The target is a DUF861 domain-containing protein from Paracoccaceae.

Target sequence: MSHPNVFALTPESSTLAKLEPCSVVPPEAVIDGNPQERGALLLESADGKMVVGIWECTPYAEVFESYPGDEFCQVLSGKVTLTDADGHESTFVAGDSYVVPKGFKGTFRVVESMRKYYALYTG

Starting minibinder sequence: MASVEELREIIRSLEALMERPHKNAQVVFEVGRTEQTLRRVLREASPDQRRRLRRSLDDLERVARANGFPIDAEELFQ

This is the structural model for those sequences.
């Protein structure tokens, strides 16, 4: 049996991945803009409960009622905001990381076309 | 207000996600997001729309049960 190898998640690595059109955002959650999404799955845990990937999208905004998983994000380019239920807005740009915990209620806005690495746990 | 047909489209999308043979974290996440969207839109449905969606919602509950998702058709209106 071979051993698994590490692979890099650098900004440069994200430009080499083959991104495919995707539709992760439910259309009815959109409150502004028209998201054009692309992504790639880079890792799935053996039990399937965690995935790591790349997602990119054009400007739009959507509402989260209760985020269905815990997600770590590292912004590679662009600008996003997250606004919680109390109206507190946080802005993230290239080089920033953020976490969206399961149950989060608020608004997500892509202010400038963005790309991120993410790790998502649902399980 | 969404039409009955628009509501059926959301339901079909949710069923398609739940029926994927490989239910990794991404699929579970998308199911959760789509279910929440359906709940929000259904809260605004008229009594007539709810009657016309009865079969679709019963089918959704059956598909959810067959695929291990905890969706109760009556709770979707709450």
């Amino acid at each position: 049996m071979s051993h698994p190898n590490v692979f890099a998640l650098t900004p440069e690595s994200s430009t080499l991945a083959k991104l495919e059109p995707c539709s992760v955002v439910p259309p009815e959650a959109v409150i502004d803009g028209n998201p054009q999404e692309r992504g790639a799955l880079l890792l799935e845990s053996a039990d399937g409960k965690m995935v790591v990937g790349i997602w990119e999208c054009t400007p739009y905004a959507e509402v989260f009622e209760s985020y269905p998983g815990d997600e770590f994000c590292q912004v590679l380019s662009g600008k996003v905001t997250l606004t919680d239920a109390d109206g507190h807005e946080s802005t993230f740009v290239a080089g920033d990381s953020y976490v969206v915990p399961k149950g989060f209620k608020g608004t997500f806005r892509v202010v400038e076309s963005m790309r991120k690495y993410y790790a998502l746990y649902t399980g | 207000m969404a039409s009955v047909e628009e509501l059926r489209e959301i339901i079909r999308s949710l069923e398609a996600l739940m029926e994927r043979p490989h239910k990794n974290a991404q699929v579970v996440f998308e199911v959760g997001r789509t279910e929440q969207t359906l709940r929000r839109v259904l809260r605004e449905a008229s009594p007539d729309q709810r009657r016309r969606l009865r079969r679709s919602l019963d089918d959704l509950e059956r598909v959810a049960r067959a695929n291990g998702f905890p969706i109760d058709a009556e709770e979707l209106f709450q």

All structures and binding outcomes described here are computed predictions, not measurements.

The first mutant carries T34Y in binder helix 2, and its predicted binding surpasses that of the starting design. The threonine only grazes target P26, whereas the tyrosine rests against that proline and hydrogen bonds to the backbone of target S23. An aromatic ring suits the flat face of a proline, and its hydroxyl probably helps by reaching a backbone group that threonine cannot. Elsewhere, binder Q26 gains a hydrogen bond to target Y118, and binder E6 comes near the like-charged target E28. This mutant becomes the parent, the design on which further edits are made.

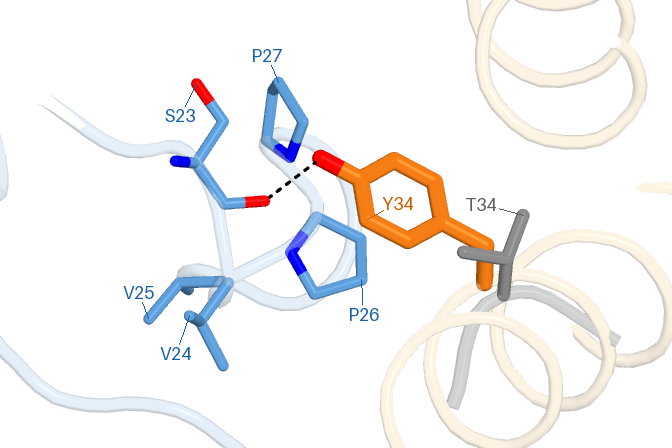
T34Y beside target residues S23 to P27, with the old side chain in gray, the new one in orange and the target's residues in blue. Throughout, dashed lines are the polar contacts of just the one model drawn; the text goes by what most predictions agree on, which may be fewer bonds.

Swapping in Y34A is predicted to leave a weaker binder than the parent. Alanine makes no stable contact with the target, so the interactions with target S23 and P26 disappear, as does the bond from binder Q26 to target Y118. Binder E6 also leaves the vicinity of target E28, but any relief of repulsion apparently fails to make up for the tyrosine. The parent keeps Y34.

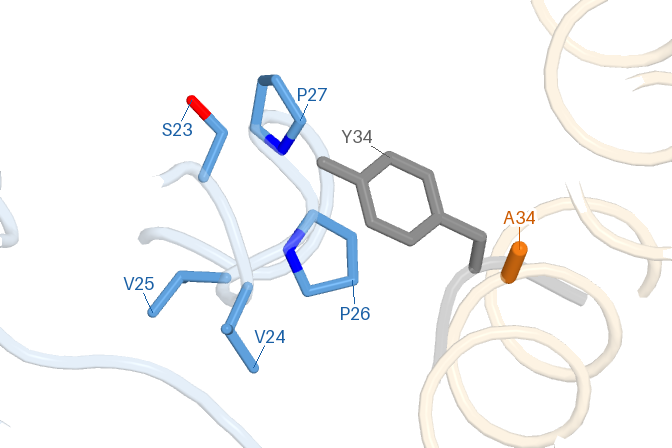
Y34A beside target residues S23 to P27.

Under T37S, in helix 2, predicted affinity hardly moves. Threonine lies against target P26, E28 and A29, while serine, which lacks the methyl group, retains only P26. The contacts with target E28 and A29 therefore seem to contribute little. The edit is not carried forward.

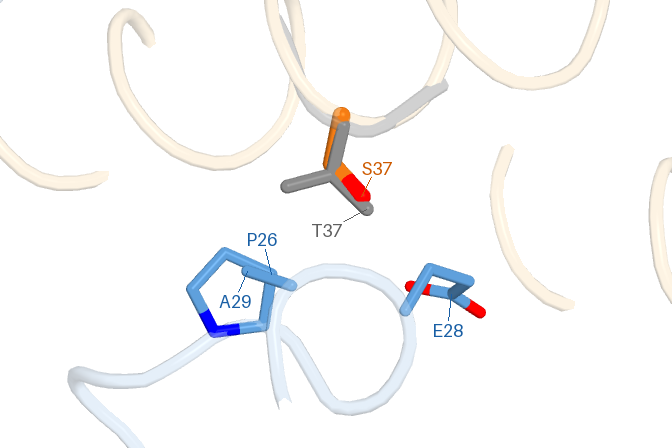
T37S with target P26, E28 and A29.

With R33H in place, also in helix 2, predicted binding rises. The arginine lies along target P26, F64 and P68 and forms a salt bridge with target E62. Histidine gives up P68 but keeps P26 and F64, adds target V25, and hydrogen bonds to both E62 and the backbone of target V24. A compact ring with polar nitrogens plausibly fits this partly hydrophobic site better than a long, flexible chain. Elsewhere, binder N24 gains contact with target G48, binder Q36 loses its packing against target E65 and S66, and binder E6 moves away from target E28. The new parent carries both T34Y and R33H.

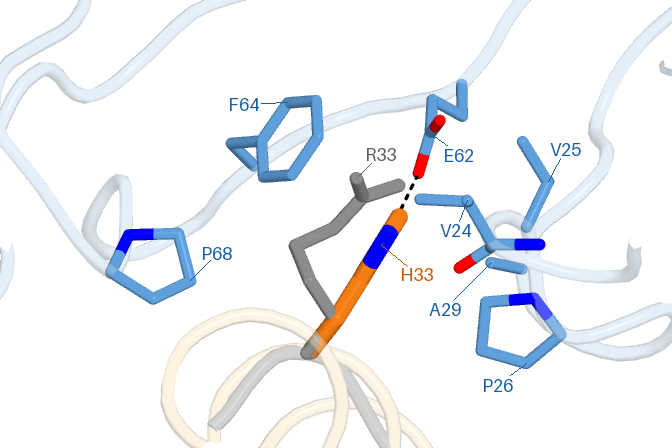
R33H among target V24, V25, P26, E62, F64 and P68.

According to the prediction, the L60A mutant binds far worse than the parent. Neither residue at this helix 3 position has a stable target contact, yet the binder shifts its pose. Binder I10 leaves target E28 and binder H22 leaves target E44, while binder K23 picks up E44 and target G48. Direct contacts do not explain the result, although the leucine may support the binder's own fold. L60 is retained.

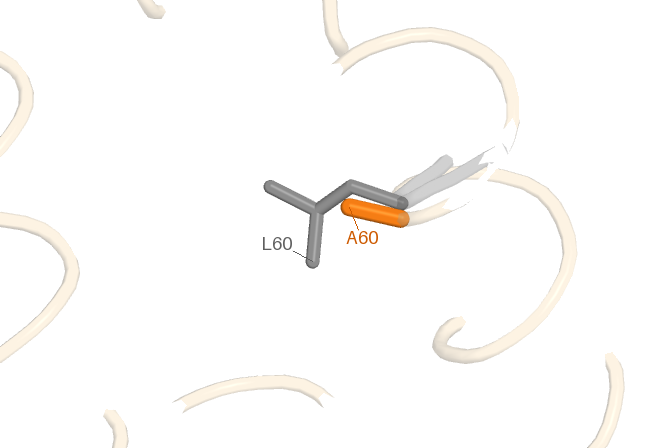
L60A, with the old binder laid onto the new pose and no target residue close enough to be drawn.

When A2L is put into the binder's N-terminal loop, predicted affinity holds. Alanine has no lasting contact here, and leucine reaches target E28. A hydrophobic contact between a probably mobile terminus and a charged side chain seems to offer little. The parent is unchanged.

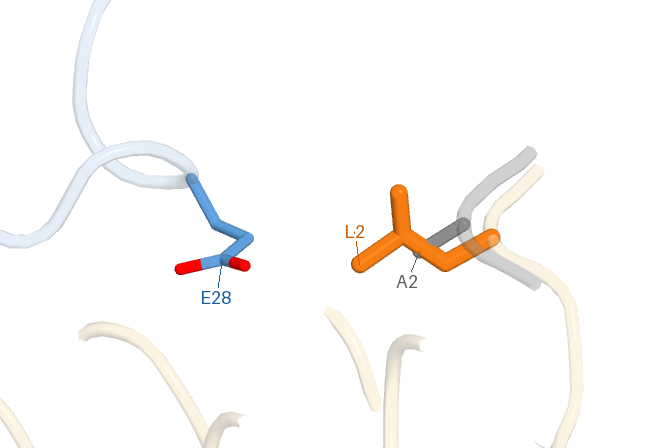
A2L with target E28.

Predicted binding by the R40A mutant trails far behind that of the parent. From helix 2, the arginine hydrogen bonds to the backbone of target E28, and alanine puts no contact in its place. The pose shifts, with binder I10 losing target E28, binder H22 and N24 losing interactions with target E44, and binder K23 engaging E44 and G48 instead. The long, hydrogen-bonding side chain appears to anchor this end of the interface. R40 stays.

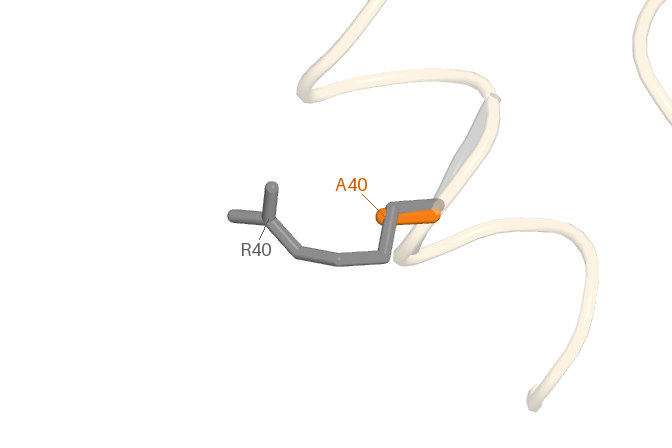
R40A, with the old binder laid onto the new pose and no target residue near enough to be shown.

Swapping in V28T, in helix 2, leaves a binder predicted to be about as good as the parent. Valine and threonine have similar shapes, and both sit against target T122. The site appears indifferent to the exchange of a methyl group for a hydroxyl. The edit is not adopted.

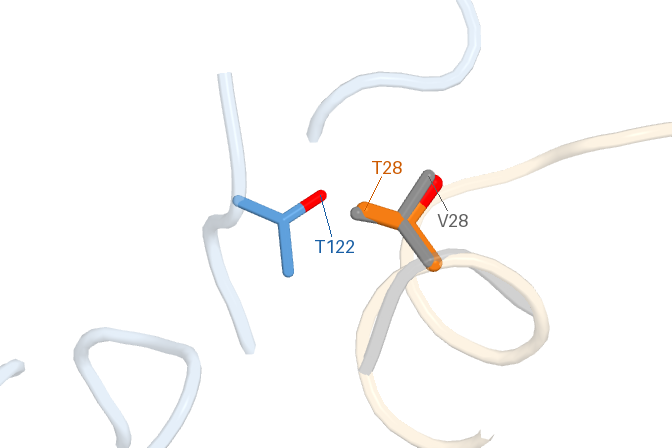
V28T with target T122.

Under I10V, in helix 1, predicted affinity moves sharply downward. Isoleucine touches target E28, whereas the shorter valine makes no stable target contact. The binder settles differently, with its H22 and N24 losing interactions with target E44, its N24 meeting target L41 and its K23 engaging target E44 and G48. Reaching E28 from this position may help to hold the pose, though the effect is large for the removal of one carbon. The parent keeps I10.

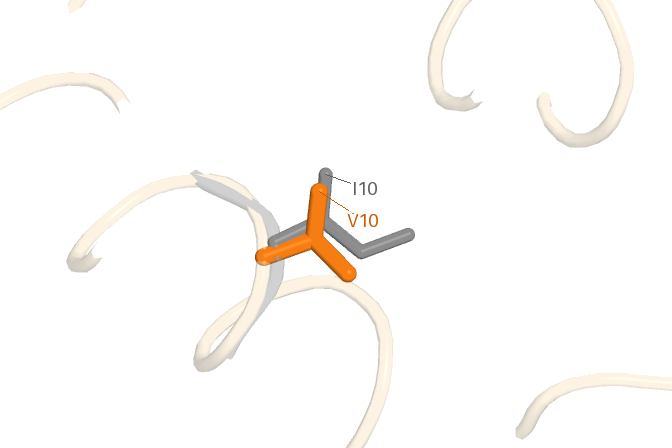
I10V, with the old binder laid onto the new pose and no target residue within drawing range.

With Y34Q in place, predicted binding falls steeply. Glutamine can form hydrogen bonds, but it reproduces neither the tyrosine's bond to the backbone of target S23 nor its contact with target P26. In the shifted pose, binder Q26 lies against target S23, while binder I10 and N24 lose target E28 and E44, respectively. Polarity alone seems insufficient without the reach and rigid surface of the ring. Y34 is retained.

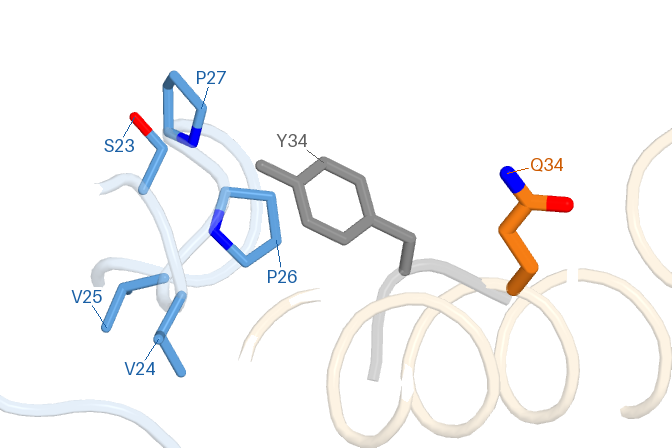
Y34Q beside target residues S23 to P27.

The R43N mutant is predicted to bind much as the parent does. This helix 2 arginine only brushes target E65, and asparagine has no stable target contact. Binder E6 also comes near target E28 again, without an evident cost. Unlike binder R40, R43 appears peripheral, despite the acidic residue nearby. The edit is not carried forward.

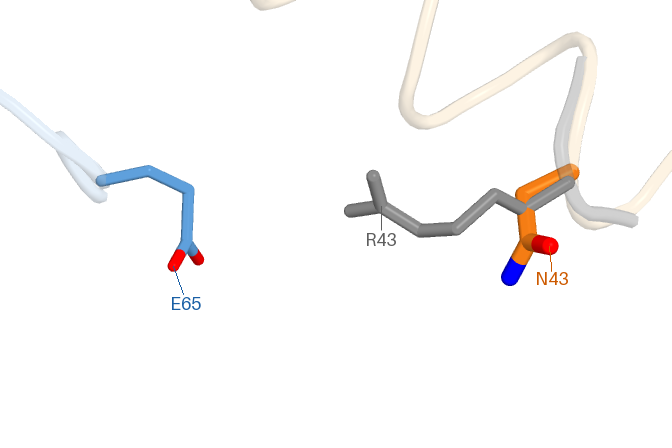
R43N with target E65.

When I10N is introduced, predicted affinity for the target holds. Asparagine replaces the isoleucine's packing against target E28 with a hydrogen bond to the same residue, and binder R40 gains a hydrogen bond to the backbone of target V63. Taken with I10V, this suggests that position 10 needs to engage E28 and can do so through either polar or nonpolar contact. With no clear gain, the parent stays as it is.

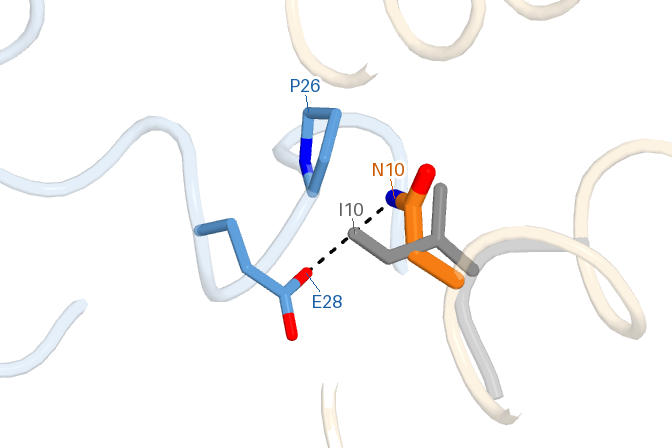
I10N with target P26 and E28.

Predicted binding by the A25Y mutant falls far short of the parent's. Near the start of helix 2, the alanine nestles against target K49, M50, V51 and T122, and its backbone hydrogen bonds to that of target G48. Tyrosine occupies a different site in a shifted pose, touching target V24, W55, E71, Y118 and L120 and hydrogen bonding to target E71 and K116. Binder I10 loses target E28, and binder H22 and N24 lose interactions with target E44. The original site probably has no room for the ring, and the new contacts do not compensate. A25 is kept.

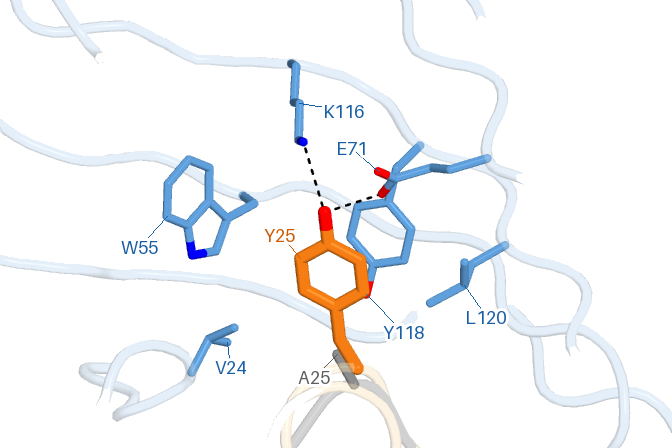
A25Y among target V24, W55, E71, K116, Y118 and L120, with the old binder laid onto the new pose.

Swapping in V28A gives a binder of about the same predicted strength as the parent. Alanine still touches target T122, as valine and threonine do. Neither branching nor the extra hydrophobic surface seems necessary here. The parent retains V28.

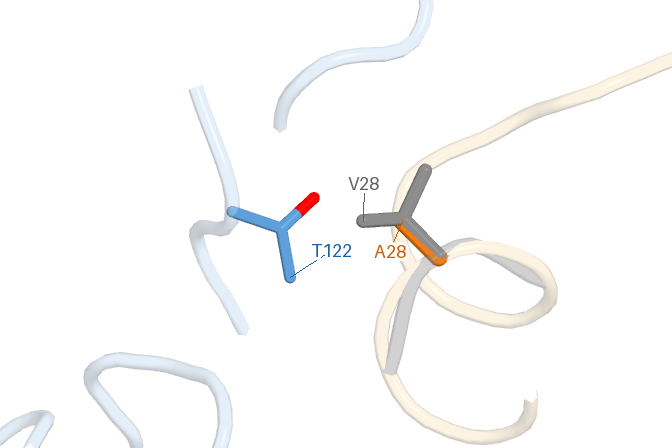
V28A with target T122.

Under Y34I, predicted affinity drops a long way. The mutant cannot be placed on the target with confidence, so no contacts can be assigned to the isoleucine. It lacks both the ring that meets target P26 and the hydroxyl presumed to reach target S23. Together with the threonine, alanine and glutamine results, this suggests that tyrosine's combination of shape and hydrogen bonding matters. Y34 stays.

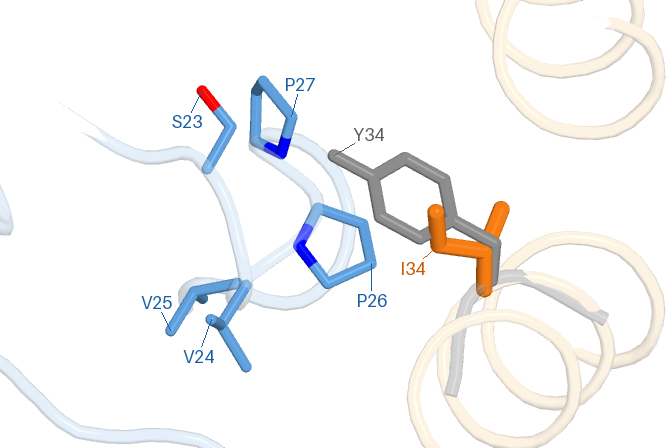
Y34I beside target residues S23 to P27, with the mutant laid onto the earlier design's pose.

With N24T in place, in the loop before helix 2, predicted binding falls sharply. Asparagine hydrogen bonds to target E44 and lies against target E44, G48 and V51, whereas threonine merely skims target L41. As the pose changes, neighboring binder A25 loses its backbone bond to target G48 and its contact with target K49, and binder I10 loses target E28. The amide probably secures the loop to E44 in a way that the shorter, branched threonine cannot. N24 is retained.

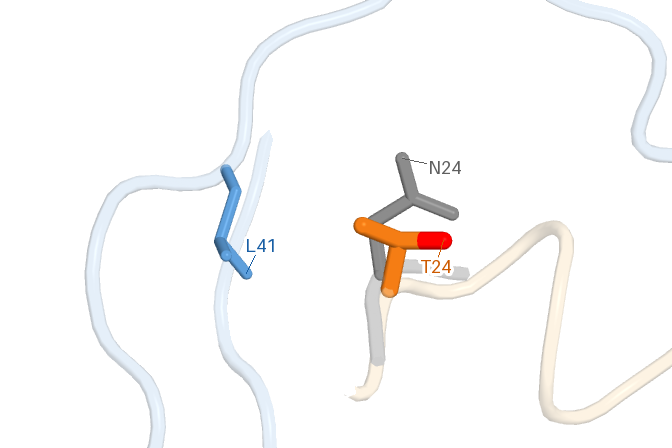
N24T with target L41, the old binder being laid onto the new pose.

According to the prediction, the R40S mutant binds far worse than the parent. Serine makes no stable target contact, and the hydrogen bond to the backbone of target E28 is lost. As with R40A, the pose shifts, and binder I10, H22 and N24 lose interactions with target E28 or E44. A small polar side chain does not stand in for arginine, presumably because it cannot span the distance. The edit is not kept.

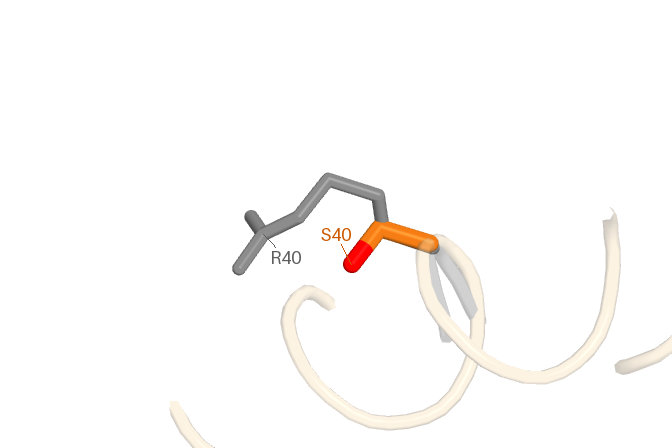
R40S, with the old binder laid onto the new pose and no target residue close enough to appear.

The best design overall carries T34Y and R33H. It is predicted to bind far better than the starting design, and its interface is modelled with confidence.

Final minibinder sequence: MASVEELREIIRSLEALMERPHKNAQVVFEVGHYEQTLRRVLREASPDQRRRLRRSLDDLERVARANGFPIDAEELFQ

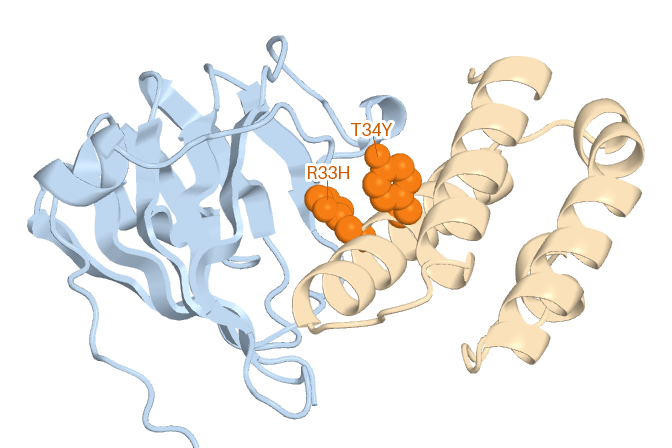
The whole final complex, with the target in pale blue, the binder in pale orange and the side chains that differ from the start as orange spheres.

For this target, the predictions favor a helix 2 that presents rings capable of hydrogen bonding to the stretch from target S23 to P26. Tyrosine is preferred at binder position 34, and histidine outperforms arginine at position 33, where it also engages target E62 and F64. On one side, the predictions favor the long arginine at binder position 40 and a residue at position 10 that reaches target E28, either isoleucine or asparagine. On the other, they favor asparagine at binder position 24 for target E44, and a small residue at position 25 that lets the backbone approach target G48. Binder H22 and F29 also contact the target, at E44 and at a hydrophobic patch of V24, Y67, P68 and L120 respectively, but neither is tested by an edit.

Binder positions 2, 28, 37 and 43 tolerate the edits tried, with no predicted gain. The predictions argue against replacing binder Y34 or N24, shortening R40, using valine at position 10, adding a bulky ring at position 25, or trimming L60, even though that leucine has no stable contact with the target.